The surface covered by this antibody Fv is a set of strands and adjoining loops on the TRAM domain of RimO, the ribosomal protein uS12 methylthiotransferase of Rhodopseudomonas palustris.

Target sequence: KRKVGTRQQVIIDEAGPNGAKGRSKADAPQIDGHVYLSSRRPLRVGELVTAKIDRADAYDLHGTVAG

Starting design: VH: QVQLVQSGAEVKKPGASVKVSCKAFGYLSEDSSIHWVRQAPGQGLEWVGWIRLDRGLTRYAQKFQGRVTMTRDTSISTAYMELSRLRSDDTAVYYCARQEAPWQPFFDSWGQGTMVTVSS VL: DIQMTQSPSSVSASVGDRVTIACQASQYVNFLLNWYQQRPGKAPQLLIYKADFLQSGVPSRFSGSGSGTDFTLTINSLQPEDFATYYCQQLFTLPVTFGGGTKLEIK

A model of the two together, with the target as the first chain:
């Protein structure tokens, strides 16, 4: 919730044609929560992307890939 | 591919409760969510809430807070919506719809709908 | 909450016509705008997702465009099976909200 509206650097852990599951680069390597990203372009595992965080739930963040 | 099959039509009196089921046939990822959407006769679509299947996390539209409960039984791939203290303006077709994953912000499968009629 | 305003509320058109339906969000929703088709007596079906991606099996005469707050669904060369009600929907934030619908009728 505190991170909603921010831009985060996200490392892609799992990718599909509509988006990905990743983790914020700024967080410790053993962070519990995930960052879920929607994207207009295919993403690749290991890619570092800039994402805008659009909402949060109890454990996870949701965002979209910036350009 | 998934097919969502809902329980049959219900007729209720004001003040009663109704529980609608939505059973998934086919693969249903643990990342999936089931959303509930209703449509009063001749009207548009109104979101009721959702349940995330992996941990049972729920979120309800404000107007239903305190009257709706969404649950799931992952062992039988079934989600439920229970609406209590029914009023005549709760008469609607209630649909379940799948969001396959959090990064897929759309409903790719819908149940056939369950007509709930509330009349005195 | 993000209000979705669809226009027109209904439209009469002939087979072969081009029809355009507008959807406006009260707040920014990026590309997280979807379109559903609902034929009389049936459940809605996904038509277009993420503003301009066609769902599998949807004919290429359907197209979507827009981002941010202003979105358009276009049907080129209208066919008899396209007479239905169309809903836009945002899933940018909760609560999920739909437009009021656009009923497309045969002239």
């Amino acid at each position: 919730k505190r991170k909603v509206g921010t831009r985060q650097q996200v490392i892609i852990d799992e990718a599909g044609p509509n988006g990905a599951k990743g983790r914020s680069k700024a967080d410790a390597p053993q962070i519990d929560g995930h960052v879920y990203l929607s994207s207009r372009r295919p993403l690749r595992v290991g890619e570092l992307v800039t994402a805008k965080i659009d909402r949060a739930d109890a454990y996870d963040l949701h965002g979209t890939v910036a350009g | 591919q998934v097919q969502l099959v809902q329980s049959g039509a219900e007729v209720k009196k004001p003040g009663a409760s109704v529980k609608v089921s939505c059973k998934a046939f086919g693969y249903l990822s643990e990342d999936s969510s089931i959303h509930w959407v209703r449509q009063a006769p001749g009207q548009g679509l109104e979101w009721v809430g959702w349940i995330r299947l992996d941990r049972g996390l729920t979120r309800y539209a404000q107007k239903f807070q305190g009257r709706v409960t969404m649950t799931r039984d992952t062992s039988i791939s079934t989600a439920y919506m229970e609406l209590s203290r029914l009023r005549s303006d709760d008469t609607a077709v209630y649909y379940c719809a799948r969001q396959e994953a959090p990064w897929q912000p759309f409903f790719d499968s819908w149940g056939q709908g369950t007509m709930v009629t509330v009349s005195s | 909450d993000i209000q979705m305003t669809q226009s027109p509320s209904s439209v009469s058109a002939s087979v072969g016509d081009r029809v355009t339906i507008a959807c406006q969000a009260s707040q920014y929703v990026n590309f997280l705008l979807n379109w559903y088709q609902q034929r009389p007596g049936k459940a809605p079906q996904l038509l277009i997702y993420k503003a301009d991606f066609l769902q599998s099996g949807v004919p290429s005469r359907f197209s979507g465009s827009g981002s941010g707050t202003d979105f358009t669904l276009t049907i080129n060369s209208l066919q008899p099976e396209d007479f239905a009600t169309y809903y836009c929907q945002q899933l940018f934030t909760l609560p999920v909200t739909f437009g009021g619908g656009t009923k497309l009728e045969i002239k």

Every structure here, and every verdict on whether binding rises, falls or holds, is computed rather than measured. Residues are numbered sequentially along each chain, not by an antibody scheme. Each variant is made from the template, the best design so far.

Neither heavy-chain Asp54 nor light-chain Val96 steadily touches the target. Does heavy-chain Asp54→Lys / light-chain Val96→Ala favour or disfavour binding?

Result: It slightly favours predicted binding and becomes the template. Lys54 grazes target His34, while Ala96 makes no lasting contact. A positive charge may suit the neighbourhood of target Asp32, but the contacts explain little, and either mutation could be responsible.

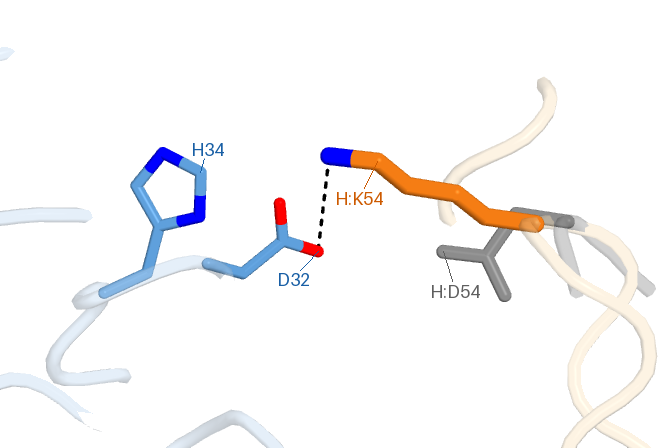
Heavy-chain Asp54→Lys, with the old side chain in gray, the new in orange, and target Asp32 and His34 in blue. Here and below, any dashes link polar atoms that lie close in one sampled model; the text follows the consensus of the predictions, so the two can differ.

Heavy-chain Asp31 lies near the similarly charged target Glu14, and heavy-chain Arg55 rests against target Tyr59. Hypothetically, would heavy-chain Asp31→Tyr / Arg55→Lys make binding worse or better?

Result: Neither, by prediction, so the template stays. Tyr31 hydrogen-bonds to target Glu14 and Lys21 and lies against Lys21 and Tyr36. However, Lys55 has no steady partner, and heavy-chain Arg52 loses its bonds to target Tyr36 and Asp60. Gains and losses may cancel.

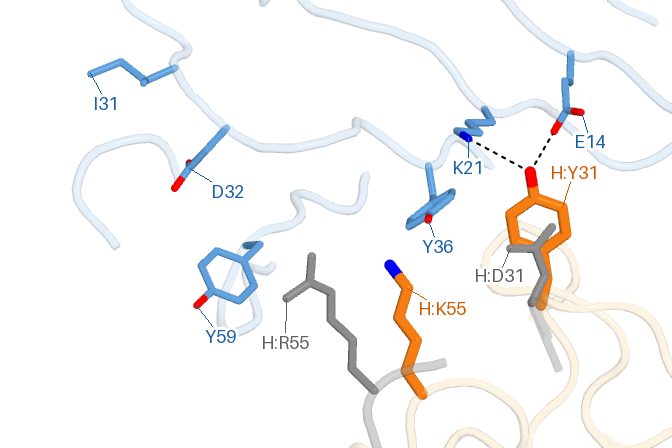
Heavy-chain Asp31→Tyr / Arg55→Lys, with target Glu14, Lys21, Tyr36 and Tyr59.

Light-chain Asn30, in CDR-L1, hydrogen-bonds to target Thr64, while light-chain Ala96 has no steady contact. Would the light-chain Asn30→Gly / Ala96→Val variant bind more weakly than the template, or more strongly?

Result: Far more weakly, the prediction says, and it is dropped. No reliable bound structure emerges. Valine merely restores the starting residue, so a loop loosened by glycine is a plausible, unproven cause.

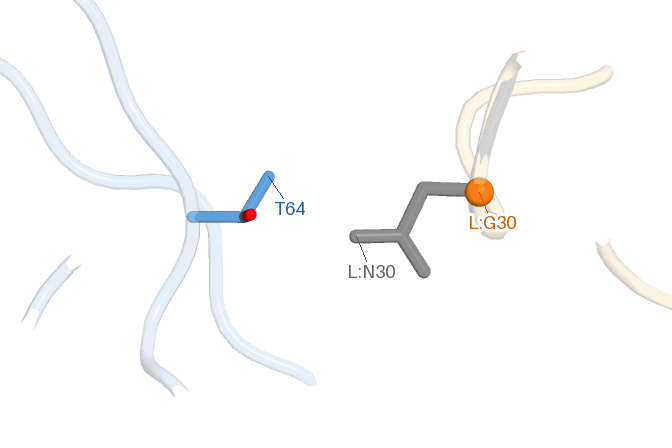
Light-chain Asn30→Gly, with target Thr64.

Heavy-chain Lys54, in CDR-H2, brushes target His34, and light-chain Leu91 has no regular target partner. Does heavy-chain Lys54→Asp / light-chain Leu91→Met favour or disfavour binding?

Result: It disfavours predicted binding and is not kept. The complex is too uncertain to read contacts from. Restoring an acid near target Asp32 may hurt, or methionine may disturb CDR-L3.

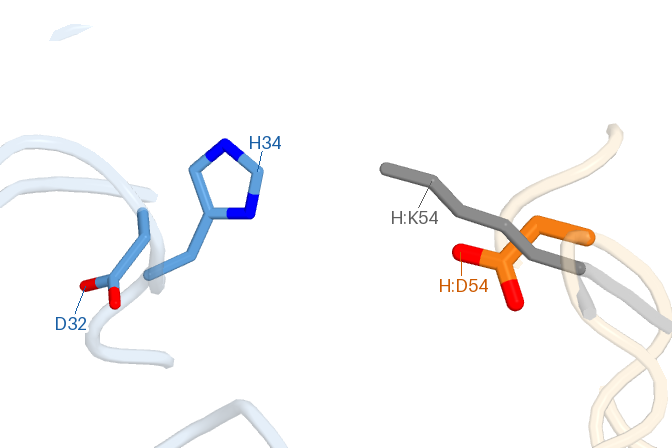
Heavy-chain Lys54→Asp, with target Asp32 and His34.

Heavy-chain Arg52 hydrogen-bonds to target Tyr36 and forms a salt bridge with Asp60, while light-chain Leu94 just reaches target Arg55. Would heavy-chain Arg52→Val / light-chain Leu94→Gln make this a worse binder or a better one?

Result: Slightly worse, as computed, and the template stands. Neither new residue holds a contact, and light-chain Asp52 loses its salt bridge to target Arg40. New contacts, including a bridge from heavy-chain Arg55 to target Asp60, may cushion the loss.

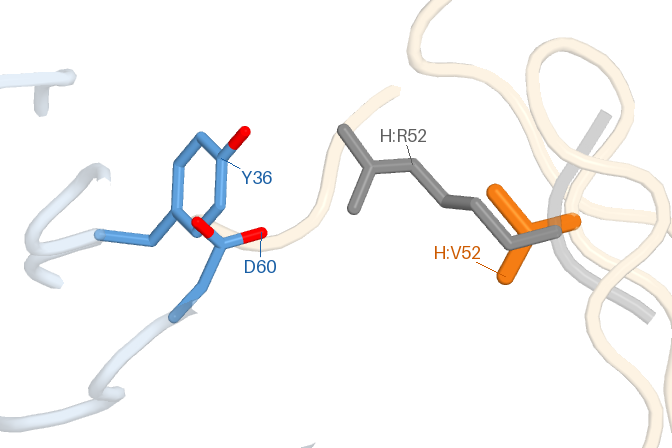
Heavy-chain Arg52→Val, with target Tyr36 and Asp60.

Heavy-chain Arg55 leans on target Tyr59, and heavy-chain Pro102, in CDR-H3, on target Tyr36. Would the heavy-chain Arg55→Lys / Pro102→Phe variant bind more weakly or more strongly than the template?

Result: Much weaker binding is expected, and the variant is discarded. It cannot be placed reliably on the target. Since Lys55 appears in an earlier, neutral variant, suspicion falls on phenylalanine, which adds bulk and removes proline's backbone constraint.

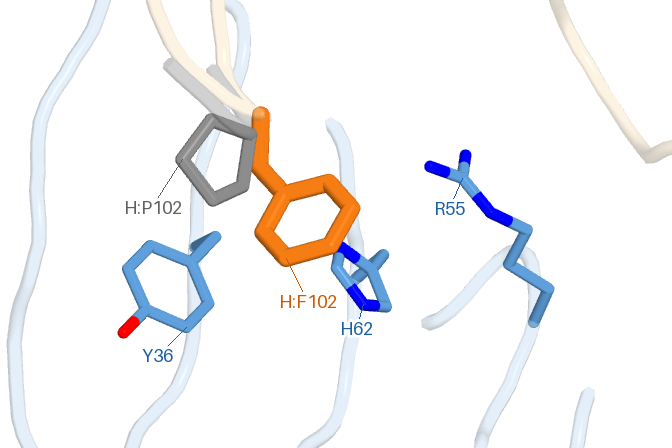
Heavy-chain Pro102→Phe, with target Tyr36, Arg55 and His62.

Heavy-chain Asp31, in CDR-H1, still faces target Glu14, and light-chain Asn30 still bonds to target Thr64. Is binding favoured or disfavoured by heavy-chain Asp31→Tyr / light-chain Asn30→Ser?

Result: It is predicted to be favoured, and both mutations enter the template. Tyr31 hydrogen-bonds to target Glu14 and Lys21 and nestles against both and Tyr36, whereas Ser30 only skims Thr64. Replacing charge repulsion with a polar aromatic ring plausibly helps, though serine's share is unknown.

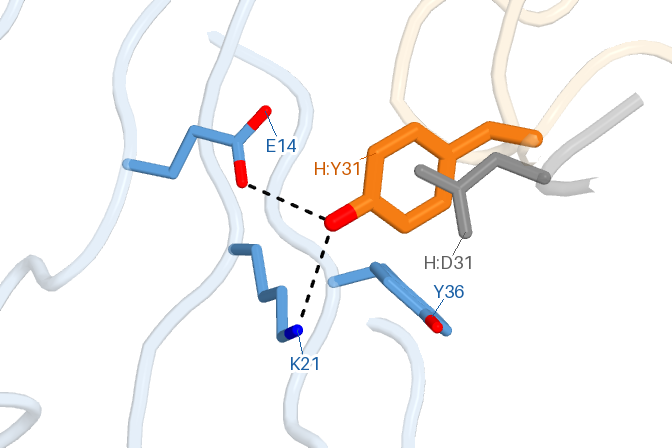
Heavy-chain Asp31→Tyr, with target Glu14, Lys21 and Tyr36.

Light-chain Ser30 skims target Thr64, and light-chain Phe92, in CDR-L3, covers target Asp54. Hypothetically, would light-chain Ser30→Asn / Phe92→Leu worsen or improve binding?

Result: Modelled binding is about the same, so the template is unchanged. Asn30 regains its hydrogen bond to Thr64, and Leu92 still covers Asp54. This suggests that position 92 can do without a ring, unless the two mutations offset each other.

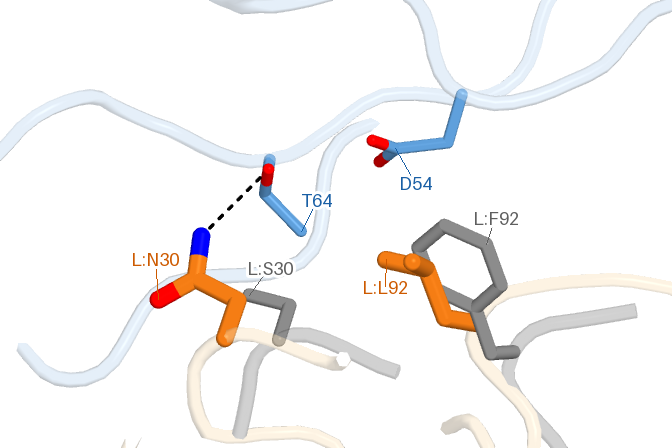
Light-chain Ser30→Asn / Phe92→Leu, with target Asp54 and Thr64.

Heavy-chain Tyr31 engages target Glu14, Lys21 and Tyr36, and heavy-chain Phe106 sits against target Asn18. Would the heavy-chain Tyr31→Asp / Phe106→Tyr variant be a weaker or a stronger binder than the template?

Result: Far weaker, by prediction, and it is set aside. No trustworthy structure shows why. The loss of Tyr31 could matter, or the added hydroxyl at 106 may fit poorly in CDR-H3.

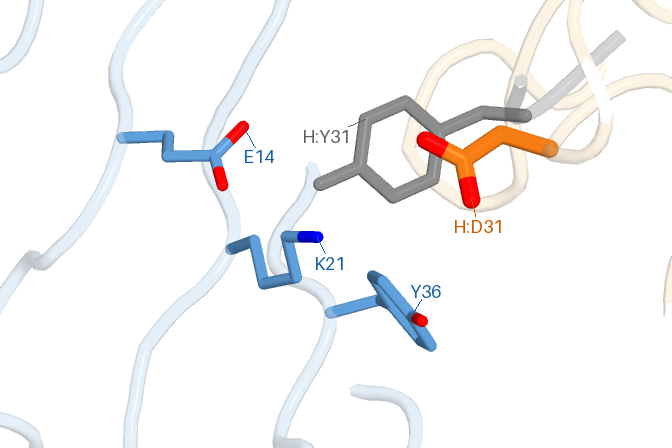
Heavy-chain Tyr31→Asp, with target Glu14, Lys21 and Tyr36.

Heavy-chain Pro105, in CDR-H3, rests on target Ser38, while light-chain Val29 makes no steady contact. Does heavy-chain Pro105→Lys / light-chain Val29→Ile favour or disfavour binding?

Result: It favours computed binding and becomes the template. Lys105 hydrogen-bonds to target His62, although it approaches the positive target Arg55. Ile29 gains no contact, and nearby light-chain Leu32 shifts from target Thr64 to Ser38. The new bond may outweigh the repulsion, or isoleucine may help by adjusting CDR-L1.

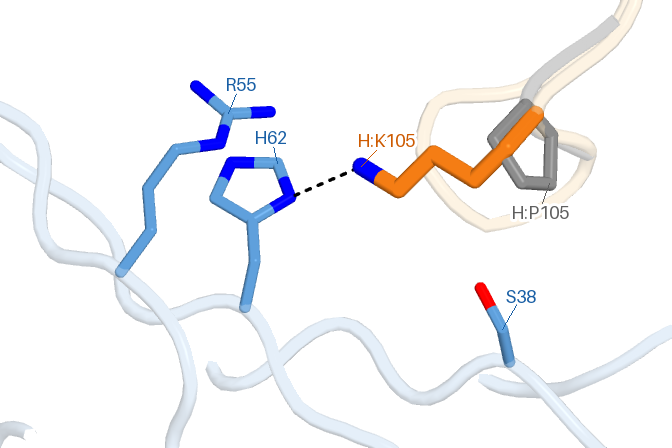
Heavy-chain Pro105→Lys, with target Ser38, Arg55 and His62.

Light-chain Lys50, in CDR-L2, hydrogen-bonds to target Asn18 and the Ser39 backbone, and through its own backbone to target Arg40. Would light-chain Lys50→His make binding worse or better?

Result: Better, as modelled, and it is carried forward. His50 keeps only the Arg40 bond. Heavy-chain Gln104 and Phe106 leave target Asn18, while heavy-chain Trp103 and Gln104 gain hydrogen bonds to the backbone of target Pro17. A shorter, mostly neutral residue may sit more comfortably near Arg40 and let CDR-H3 settle.

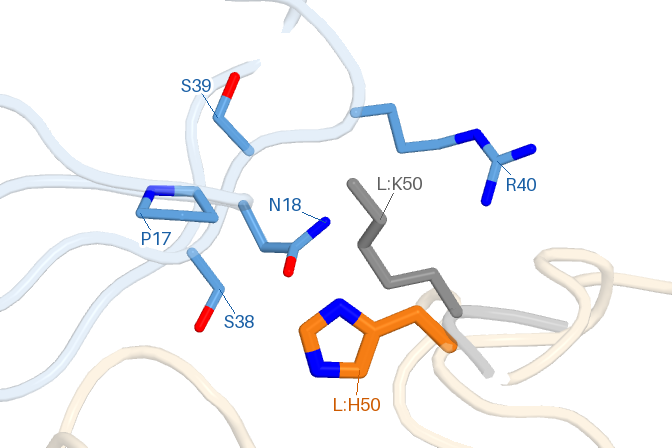
Light-chain Lys50→His, with target Pro17, Asn18, Ser39 and Arg40.

Heavy-chain Tyr31 now bonds to target Glu14 and lies against it, Lys21 and Tyr36. Would heavy-chain Tyr31→Asp alone give weaker or stronger binding than the template?

Result: Probably neither; the predictions are roughly equal, and Tyr31 stays. Asp31 holds no contact, but a new hydrogen bond from light-chain Tyr49 to target Asn18 and extra packing by heavy-chain Leu57 may compensate. Tyr31 seems dispensable here, which points to Phe106→Tyr in the earlier large loss, albeit on a different template.

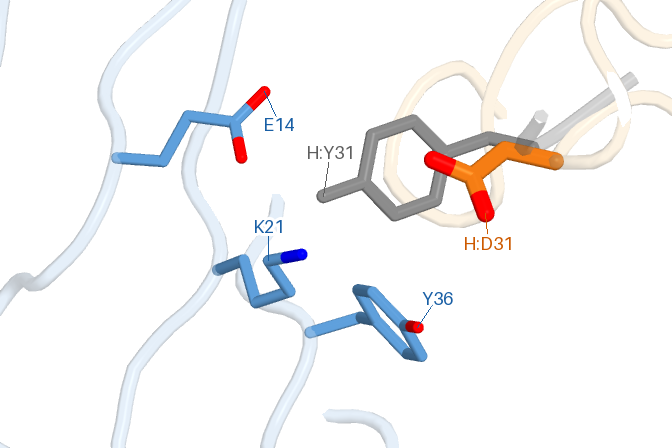
Heavy-chain Tyr31→Asp beside target Glu14, Lys21 and Tyr36.

Heavy-chain Arg52, in CDR-H2, forms a salt bridge with target Asp60. Does heavy-chain Arg52→Val by itself favour or disfavour binding?

Result: It is predicted to do neither, and Arg52 is retained. Valine has no steady target partner, but heavy-chain Arg55 still pairs with Asp60, so one arginine may be enough.

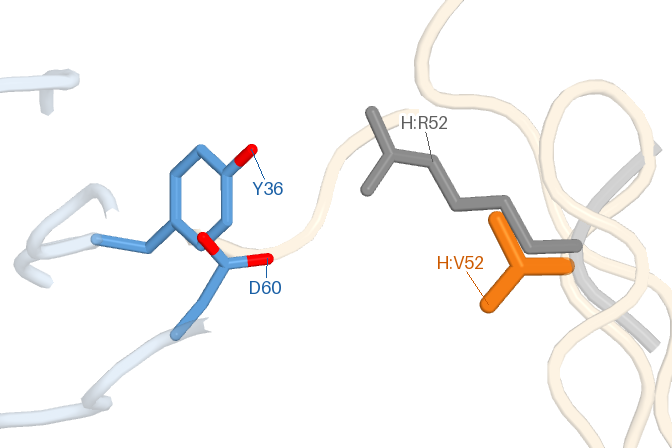
Heavy-chain Arg52→Val beside target Tyr36 and Asp60.

Heavy-chain Trp103, in CDR-H3, spreads over target Gly19, Ala20, Lys21 and Tyr36 and hydrogen-bonds to Pro17 and Ser38. Hypothetically, would heavy-chain Trp103→Val make binding worse or better?

Result: Far worse, by computation, and it is rejected. No credible complex is obtained. A small, branched side chain presumably cannot cover the strand surface that the broad indole does, and it offers no hydrogen-bond donor.

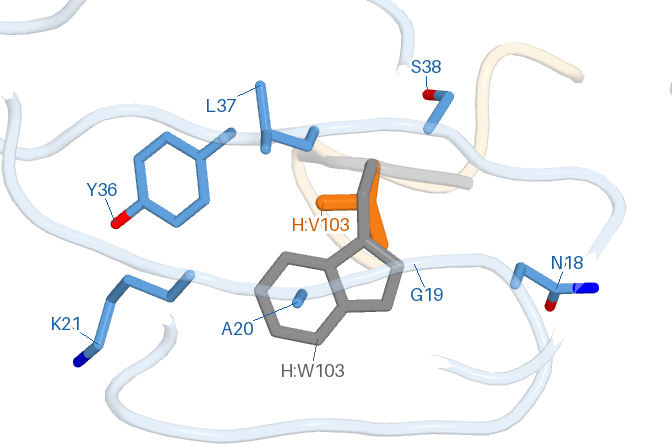
Heavy-chain Trp103→Val, with target Gly19, Ala20, Lys21, Tyr36 and Ser38.

Heavy-chain Pro102 touches target Tyr36, and the backbone of light-chain His50 bonds to target Arg40. Would the heavy-chain Pro102→His / light-chain His50→Asn variant bind more weakly or more strongly?

Result: Weaker binding is predicted, so the template remains. Both contacts survive, but despite some gains elsewhere, heavy-chain Arg55 loses target Asp60, and light-chain Leu32 and Leu94 lose target Thr64 and Arg55, respectively. Removing proline's rigidity may shift the fit, though Asn50 could also contribute.

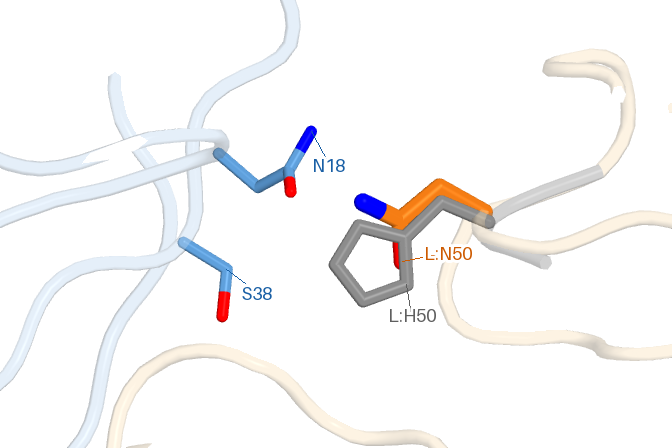
Light-chain His50→Asn, with target Asn18 and Ser38.

The best design overall carries heavy-chain Asp31→Tyr / Asp54→Lys / Pro105→Lys and light-chain Val29→Ile / Asn30→Ser / Lys50→His / Val96→Ala. It is predicted to bind far better than the starting design, with moderate confidence in the modelled interface.

Final design: VH: QVQLVQSGAEVKKPGASVKVSCKAFGYLSEYSSIHWVRQAPGQGLEWVGWIRLKRGLTRYAQKFQGRVTMTRDTSISTAYMELSRLRSDDTAVYYCARQEAPWQKFFDSWGQGTMVTVSS VL: DIQMTQSPSSVSASVGDRVTIACQASQYISFLLNWYQQRPGKAPQLLIYHADFLQSGVPSRFSGSGSGTDFTLTINSLQPEDFATYYCQQLFTLPATFGGGTKLEIK

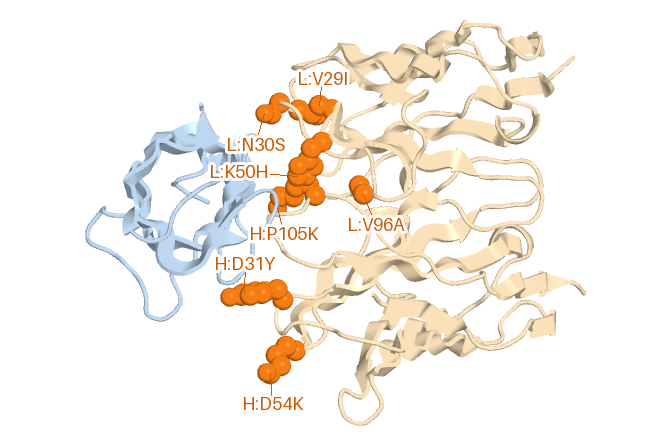
The whole final complex, with the target pale blue, the binder pale orange and side chains that differ from the start as orange spheres.

Against this target, the predictions favour a broad aromatic at heavy-chain 103, where tryptophan covers target Gly19 to Lys21 and Tyr36, and histidine over lysine at light-chain 50, beside target Arg40. Single mutations support both choices. Paired mutations more tentatively favour a rigid proline at heavy-chain 102, a lysine at 105 reaching target His62, and lysine over aspartate at heavy-chain 54.

The preferred designs also offer target Asp60 a CDR-H2 arginine and target Glu14 a tyrosine, although heavy-chain Arg52 and Tyr31 are each replaceable in the final setting. Light-chain Phe31 and Asp52 meet target Arg40 with a ring and an opposite charge, but neither is tested.

The predictions argue most directly against shrinking heavy-chain Trp103 to valine. On evidence from pairs, they also discourage aromatic residues at heavy-chain 102, tyrosine at heavy-chain 106 and glycine at light-chain 30.